The starting design is a nanobody that sits against a glutaredoxin from a Spirochaetota bacterium, using all three CDR loops and a little of its framework.

Target sequence: MEQSTFDINEITYYKSKICPKCIPASRFLKKLKEDYPGVKVNEVEILFHMKVVKEAGIHSIPVIEAAGKRFYKAPTREEFLPLIGIKA

Starting nanobody: QVQLQESGGGLVQAGGSLRLSCAASGGISSVNAMAWFRQAPGKAREFAAGIIPSIGSTDYEDSVKGRFTISRDNAKNTMYLQMNSLKPEDTAVYYCAAIGFDGDGPVGSPEYFYYWGKGTQVTVSS

Structure prediction before any mutation:
């Protein structure tokens, strides 16, 4: 269906709740969801999902992934919103 | 090293309940998380439920959310999995795991490790 080709606002977030470096990325995504309630974030706790993490080639955390692009820290909204189909 | 002993498996009818236990002993101060994985016949071992005791955080595979509850008794170093509304597709060997996480992101490195129990069989008949 054409609907699936327009679901570009899905985000995958590789992190751990015991990872201090993840805090700024988590805050960015929390604020994003508050400002744009239709945004879906697929959170992956790496401690429980080692196979998926290895298969995805994740070598450090945090990783925010959208539209095939990966960020290793909180991105700016200017660079991120267009990737998920939201005008800045 | 960490030693894990599971108990509480068995045969139960669909819709029924079981409570699994995992007693941990040994070098448990190096463990960051504990989890239940399960392996159905002919399938890979897959995550079911996990807990990070230091912050009380829990996580669940989508297929068990709302039916399974993981908990931990810190005084006994024992983790529990309460399994309600069991379905035949929940039939599996359930493994207790203790998980260590060393450094900033040891994915694909030797500091990322699991300790495993021997497993306990859960069989859900229709």

Residues are numbered sequentially along each chain, not by an antibody scheme. All structures and changes in binding described here are computed, not measured.

The target's helical residue Phe48 lies against the binder's Ala33 and Ala35 (CDR1), Phe47 (framework), Ile52 and Asp59 (CDR2), and Ile99 (CDR3). Binder Ile52, Ile99 and Phe101 cover the neighbouring target Leu47, while Tyr112 and Tyr114 meet target Met50. On a nearby target loop, Ile18 touches binder Asn32 and Phe101, and Lys17 touches binder Ile55 and hydrogen-bonds to Ser57. Each step mutates the binder and is compared with the best design so far.

Step 1. What happens with I52P in CDR2 and I99V in CDR3?

Prediction: Affinity is expected to fall, and the starting design stays. Both isoleucines lie against target Leu47 and Phe48, and the variant cannot be placed reliably. Shorter side chains may leave this hydrophobic pair poorly covered, though the two effects cannot be separated.

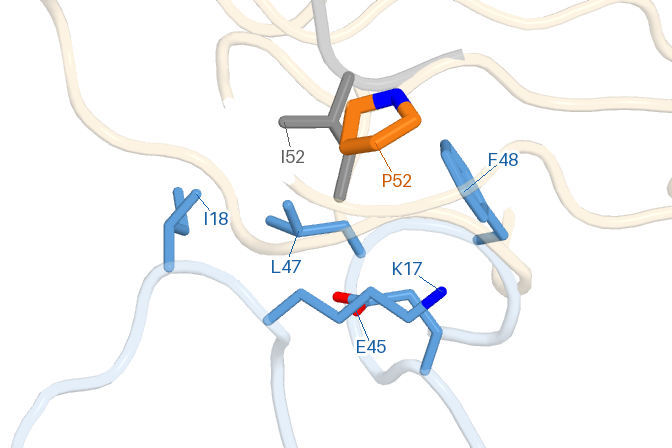
I52P, laid onto the earlier pose, with target Leu47 and Phe48; in close-ups the old side chain is gray, the new one orange and the target blue. Here and below, any dashes link polar atoms that lie close in one sampled model; a bond that most other predictions lack is treated as absent in the text.

Step 2. What does G103L do in CDR3?

Prediction: The variant is predicted to bind more tightly, and G103L is carried forward. Glycine makes no lasting contact, whereas leucine reaches target Ile18. Burying more of this nonpolar loop residue is the likely benefit.

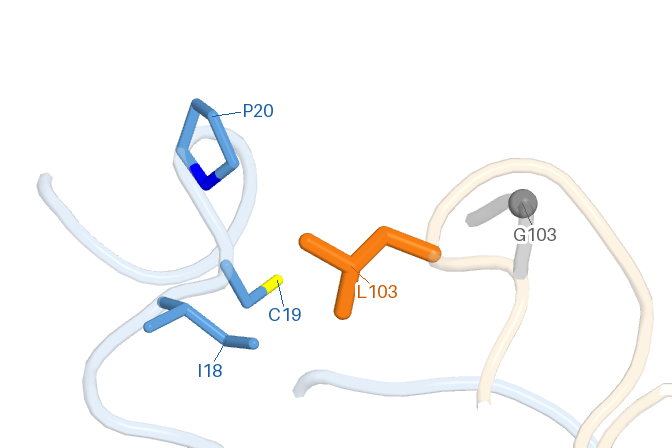
G103L with target Ile18, Cys19 and Pro20.

Step 3. How do I99P and V107T, both in CDR3, affect binding?

Prediction: Predicted affinity is much lower, so neither is kept. Binder Ile99 covers target Leu47 and Phe48, while Val107 rests on the target's His59 and Ser60, with a backbone hydrogen bond to His59. No dependable pose emerges afterwards. Proline restricts the backbone and threonine adds polarity; either could disturb the fit.

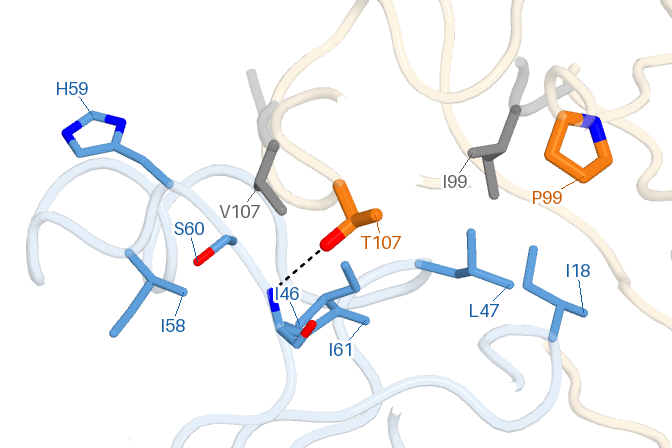
I99P and V107T with target Leu47, His59 and Ser60.

Step 4. Does S54M in CDR2 make a difference?

Prediction: Predicted binding is essentially unchanged, and serine stays. It only grazes target Ile18, and methionine finds no lasting partner. A larger hydrophobic side chain seems to offer little unless it meets the target.

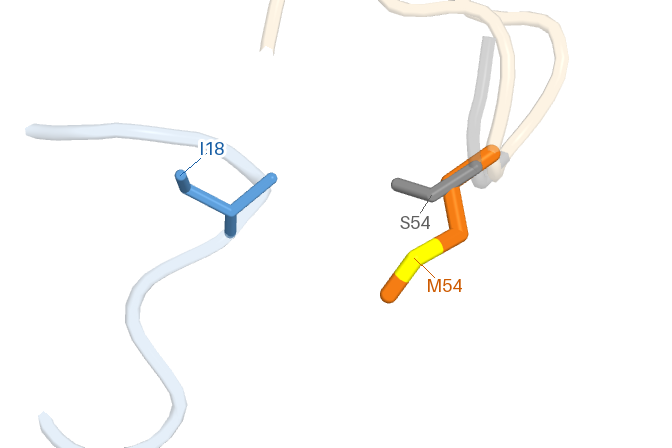
S54M with target Ile18.

Step 5. What follows from A33Y in CDR1?

Prediction: This mutation is expected to reduce affinity sharply and is dropped. Alanine's methyl group sits against target Leu47 and Phe48, and with tyrosine the binder's position becomes uncertain. There is probably no room for a ring here.

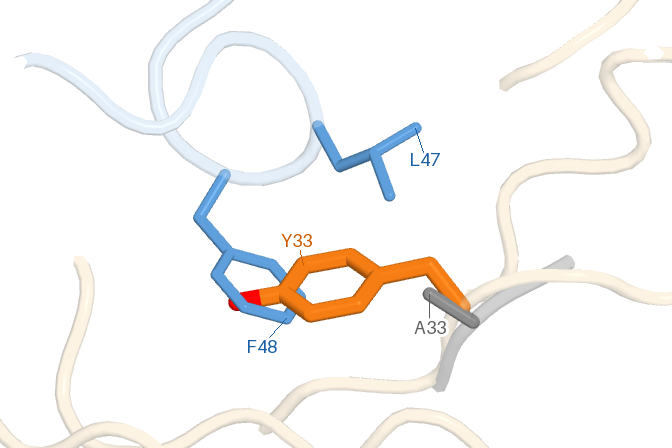
A33Y, laid onto the earlier pose, with target Leu47 and Phe48.

Step 6. How does the binder fare with D59W in CDR2 and V107N in CDR3?

Prediction: It is predicted to bind far more weakly, and both are discarded. Binder Asp59 borders target Phe48, and Val107 lies along target His59 and Ser60; the variant has no reliable pose. Tryptophan may crowd the first site, or polar asparagine may suit the second poorly.

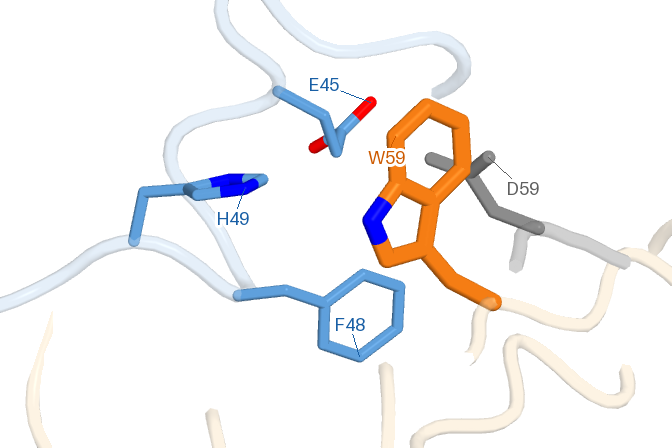
D59W with target Glu45, Phe48 and His49.

Step 7. What about N32L in CDR1 together with D104W in CDR3?

Prediction: Predicted binding is reduced, so the pair is set aside. Leucine touches target Ile18 just as asparagine does, while tryptophan gives up aspartate's faint contact with target Lys21. Binder Phe101 also loses target Ile46 and Leu47, suggesting that the mutations disturb packing beyond their own sites.

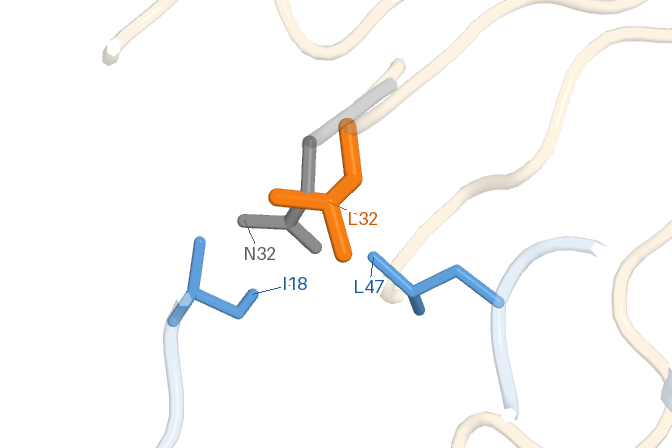
N32L with target Ile18 and Leu47.

Step 8. What is the effect of F101W in CDR3?

Prediction: Predicted affinity is about the same, and phenylalanine remains. Phe101 lies on target Ile46 and Leu47; tryptophan keeps Leu47 but trades Ile46 for Ser16, Ile18, Cys19 and Ile61. Binder Gly108 also gains a backbone hydrogen bond to target Ile61, and binder Pro110 meets target Ser60. Broader contact need not mean a better fit.

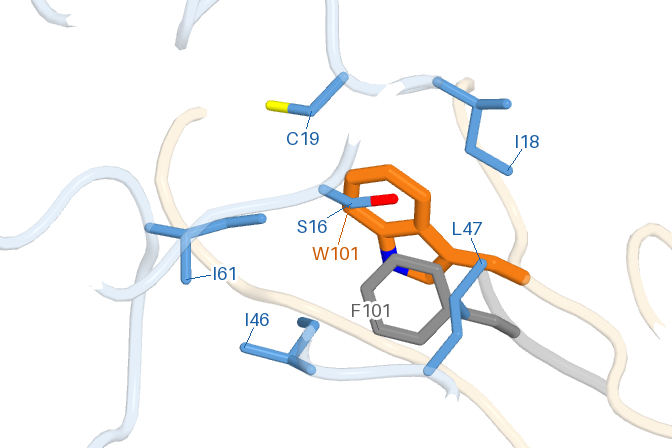
F101W with target Ser16, Ile18, Cys19, Ile46, Leu47 and Ile61.

Step 9. What comes of I51L in CDR2 and L103R in CDR3?

Prediction: The pair is expected to reduce affinity and is not retained. Either residue at binder position 51 merely brushes target Phe48. Arginine loses most of Leu103's contact with target Ile18, although binder Phe101 now reaches that residue. A charged side chain is plausibly a poorer partner for isoleucine, but its effect is not isolated.

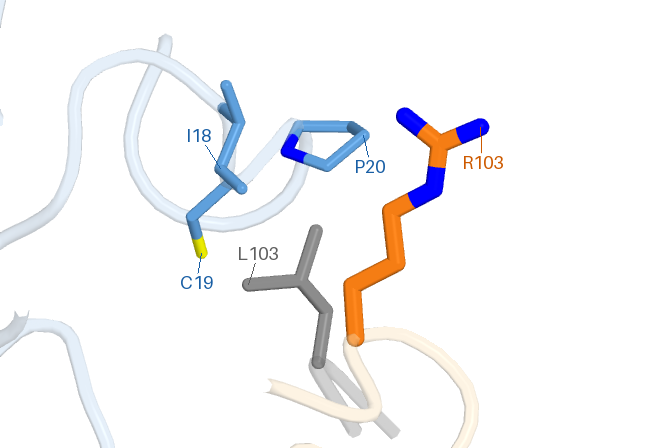
L103R with target Ile18, Cys19 and Pro20.

Step 10. How do the CDR3 mutations F101L and L103N play out?

Prediction: Predicted affinity is lower, leaving the best design so far as it is. Leu101 keeps target Leu47 and exchanges Ile46 for Ile18, while Asn103 comes away from Ile18. Together with step 9, this suggests that binder position 103 prefers a nonpolar side chain.

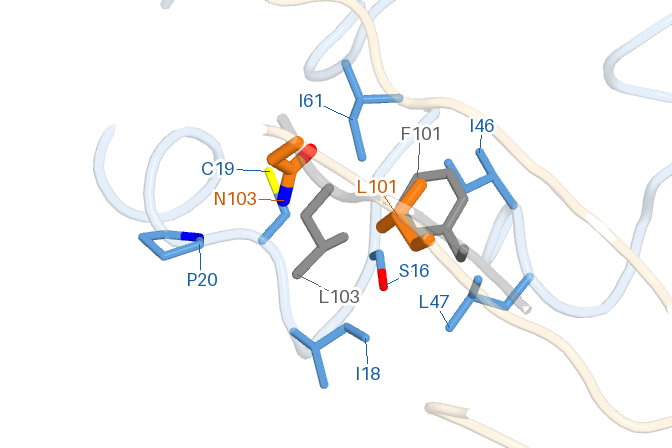
F101L and L103N with target Ile18, Ile46 and Leu47.

Step 11. What if F101L is paired with Y112Q, also in CDR3?

Prediction: Predicted binding is improved, and both mutations join G103L. Leu101 holds target Ile46 and Leu47 and adds Met50. Glutamine gives up tyrosine's contact with Met50 and its hydrogen bond to the Ile46 backbone. Elsewhere, binder Ile52 gains target Ile18 and binder Leu103 gains target Ser16. Removing two rings may let the loop settle better, but neither mutation can be credited alone.

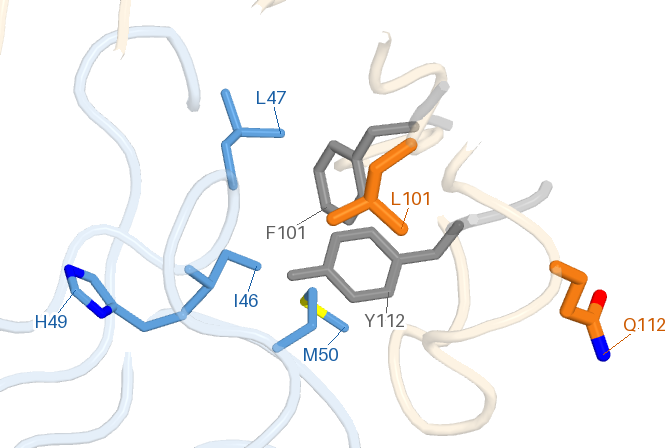
F101L and Y112Q with target Ile46, Leu47 and Met50.

Step 12. Does I99L in CDR3 matter?

Prediction: Predicted affinity is much lower, so isoleucine stays. Leucine still touches target Leu47 but loses Phe48. The two side chains are equal in size and similarly hydrophobic, so the position of the branch appears to decide the fit.

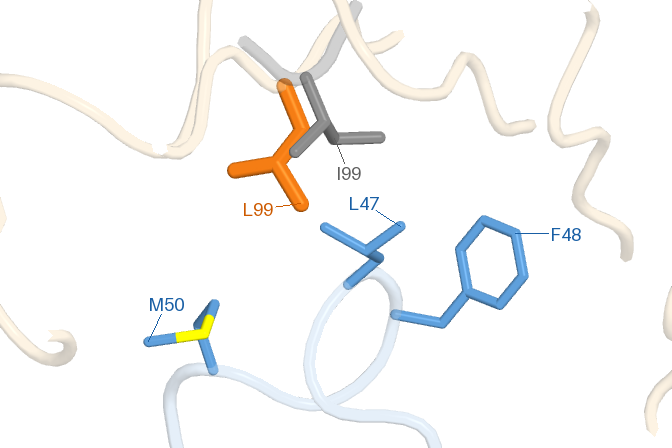
I99L with target Leu47, Phe48 and Met50.

Step 13. What results from N32S in CDR1 and P110I in CDR3?

Prediction: The variant is predicted to bind much more weakly and is dropped. Binder Asn32 touches target Ile18, and Pro110 rests on target Met50. With no trustworthy pose for the variant, contacts cannot show which change matters.

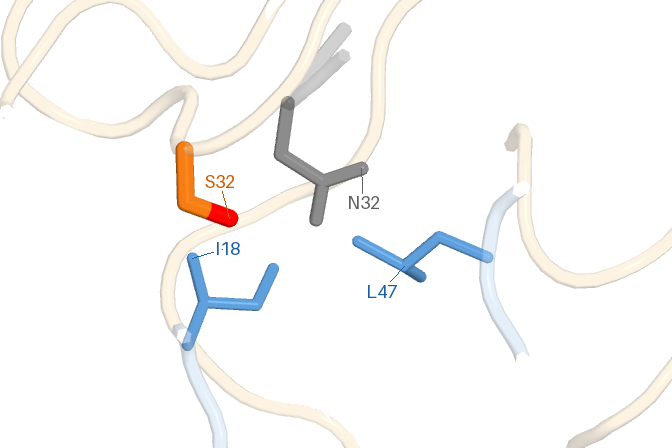
N32S with target Ile18 and Leu47.

Step 14. How does CDR3 respond to G105F and V107T?

Prediction: These are expected to reduce affinity, and neither is kept. Position 105 stays clear of the target with either residue. Threonine loses valine's contacts with target Ile46, Ile58, His59 and Ser60, including the backbone hydrogen bond. The binder shifts, its Ile55 leaving target Ile18 and its Leu103 leaving Ser16 and Ile18. A hydroxyl may suit valine's partly nonpolar site poorly, though the new ring could also move the loop.

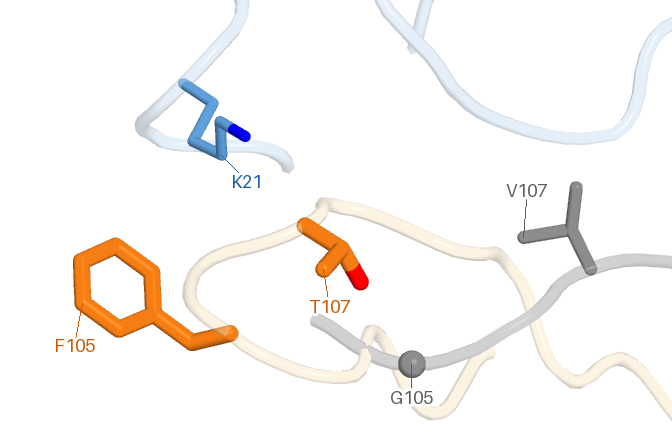
V107T and G105F with target Lys21, the old binder laid onto the new pose.

Step 15. What do I52V in CDR2 and L101F in CDR3 do together?

Prediction: Predicted binding is greatly reduced, so both are discarded. Phenylalanine touches the same target residues as leucine: Ile46, Leu47 and Met50. Valine keeps target Ile18 but no longer reaches Leu47 or Phe48. That points to the shortening at binder position 52, without excluding a cost from the ring.

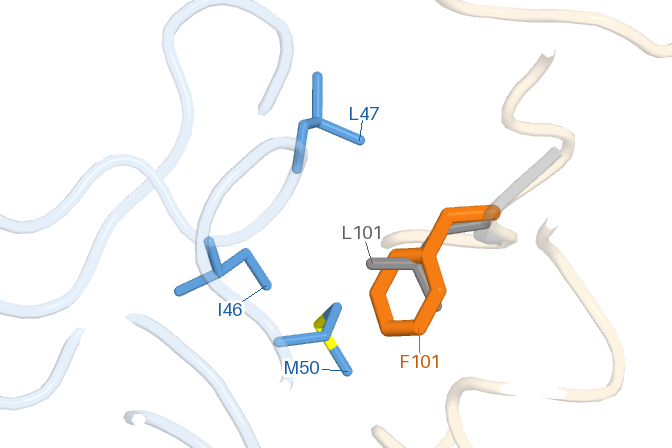
L101F with target Ile46, Leu47 and Met50.

Step 16. What does P110I in CDR3 do on its own?

Prediction: It is expected to reduce affinity greatly, and proline stays. Proline lies against target Met50, and the isoleucine variant again lacks a reliable pose. This mutation could therefore account for step 13 by itself. Proline's rigid ring probably shapes the loop in a way that hydrophobicity cannot replace.

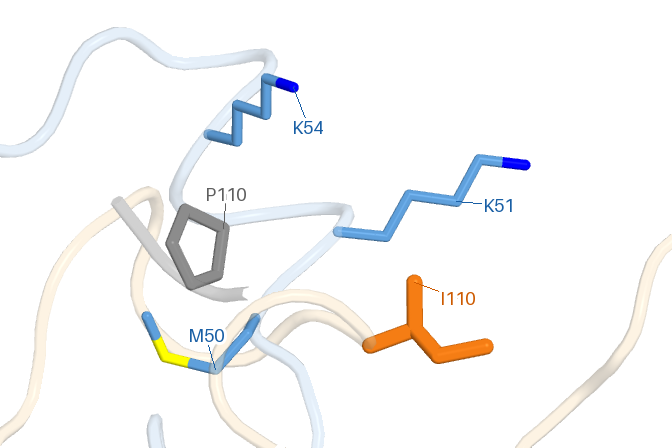
P110I, laid onto the earlier pose, with target Met50, Lys51 and Lys54.

Step 17. What is the result of D104L and Y114F in CDR3?

Prediction: Predicted affinity is lower, and the pair is left behind. Leu104 loses aspartate's slight contact with target Lys21. Phe114, lacking a hydroxyl, loses tyrosine's hydrogen bond to the target's Leu47 backbone, and also leaves Met50. Binder Ile52 and Ile55 both come off target Ile18. The hydroxyl may be an anchor, but step 7 also loses predicted affinity when Asp104 is replaced.

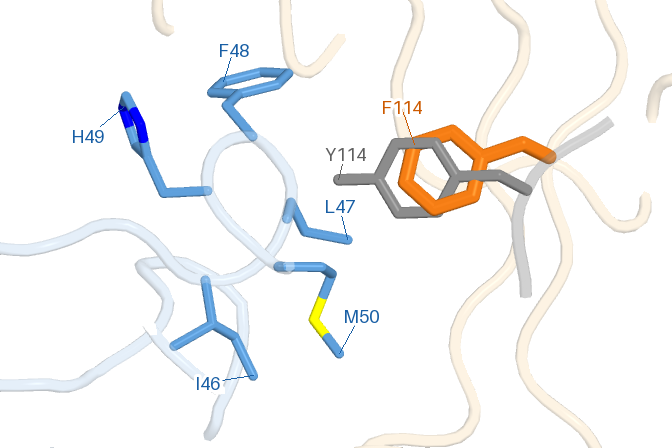
Y114F with target Leu47, His49 and Met50.

Step 18. How do S109R and F113E in CDR3 affect binding?

Prediction: The variant is predicted to bind more tightly, and both are kept. Neither original residue has a lasting target contact. Glutamate forms a salt bridge with the target's helical Lys54, which arginine only grazes, and binder Gln112 gains a backbone hydrogen bond to the same lysine. Charge pairing is the likeliest explanation, although the mutations are not tested separately.

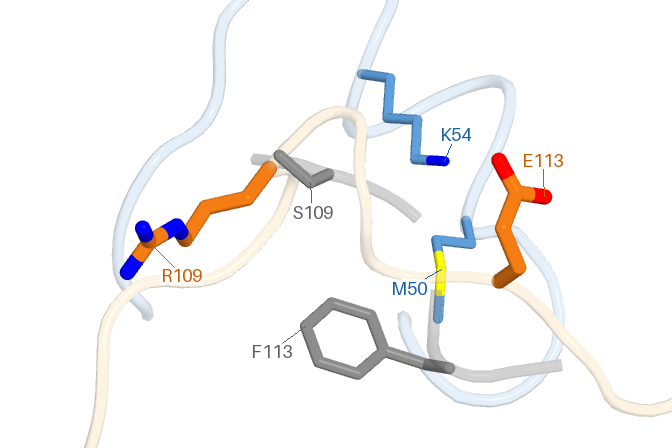
F113E and S109R with target Met50 and Lys54, the old binder laid onto the new pose.

The best design overall carries F101L, G103L, S109R, Y112Q and F113E, all in CDR3. Its interface is modelled with confidence, and its predicted affinity is far higher than the starting design's.

Final nanobody: QVQLQESGGGLVQAGGSLRLSCAASGGISSVNAMAWFRQAPGKAREFAAGIIPSIGSTDYEDSVKGRFTISRDNAKNTMYLQMNSLKPEDTAVYYCAAIGLDLDGPVGRPEQEYYWGKGTQVTVSS

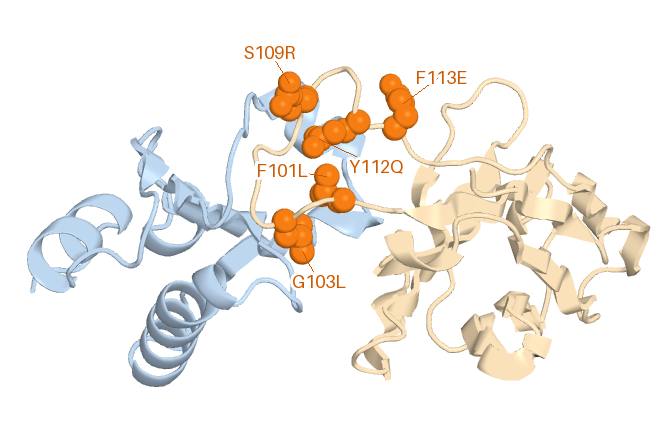
The final complex, with the target pale blue, the binder pale orange and the side chains that differ from the start as orange spheres.

For this target, the predictions favor a closely fitted hydrophobic surface around its Ile46, Leu47, Phe48 and Met50. On the binder, that means a small alanine at 33, isoleucine at 99 and probably at 52, and leucine at 101 when paired with Gln112. Leucine at binder position 103 extends the cover to target Ile18.

Around that core, the predictions favor keeping binder Pro110, and less certainly Val107 against the target's His59 loop and Tyr114 for its hydrogen bonds to the target backbone. An acidic side chain at binder position 113, tested only alongside Arg109, complements target Lys54.

They disfavor bulk at binder position 33, even a conservative swap at 99, and isoleucine in place of Pro110. Paired mutations also caution against shortening Ile52, making 103 or 107 polar, and replacing Asp104 with a hydrophobic residue.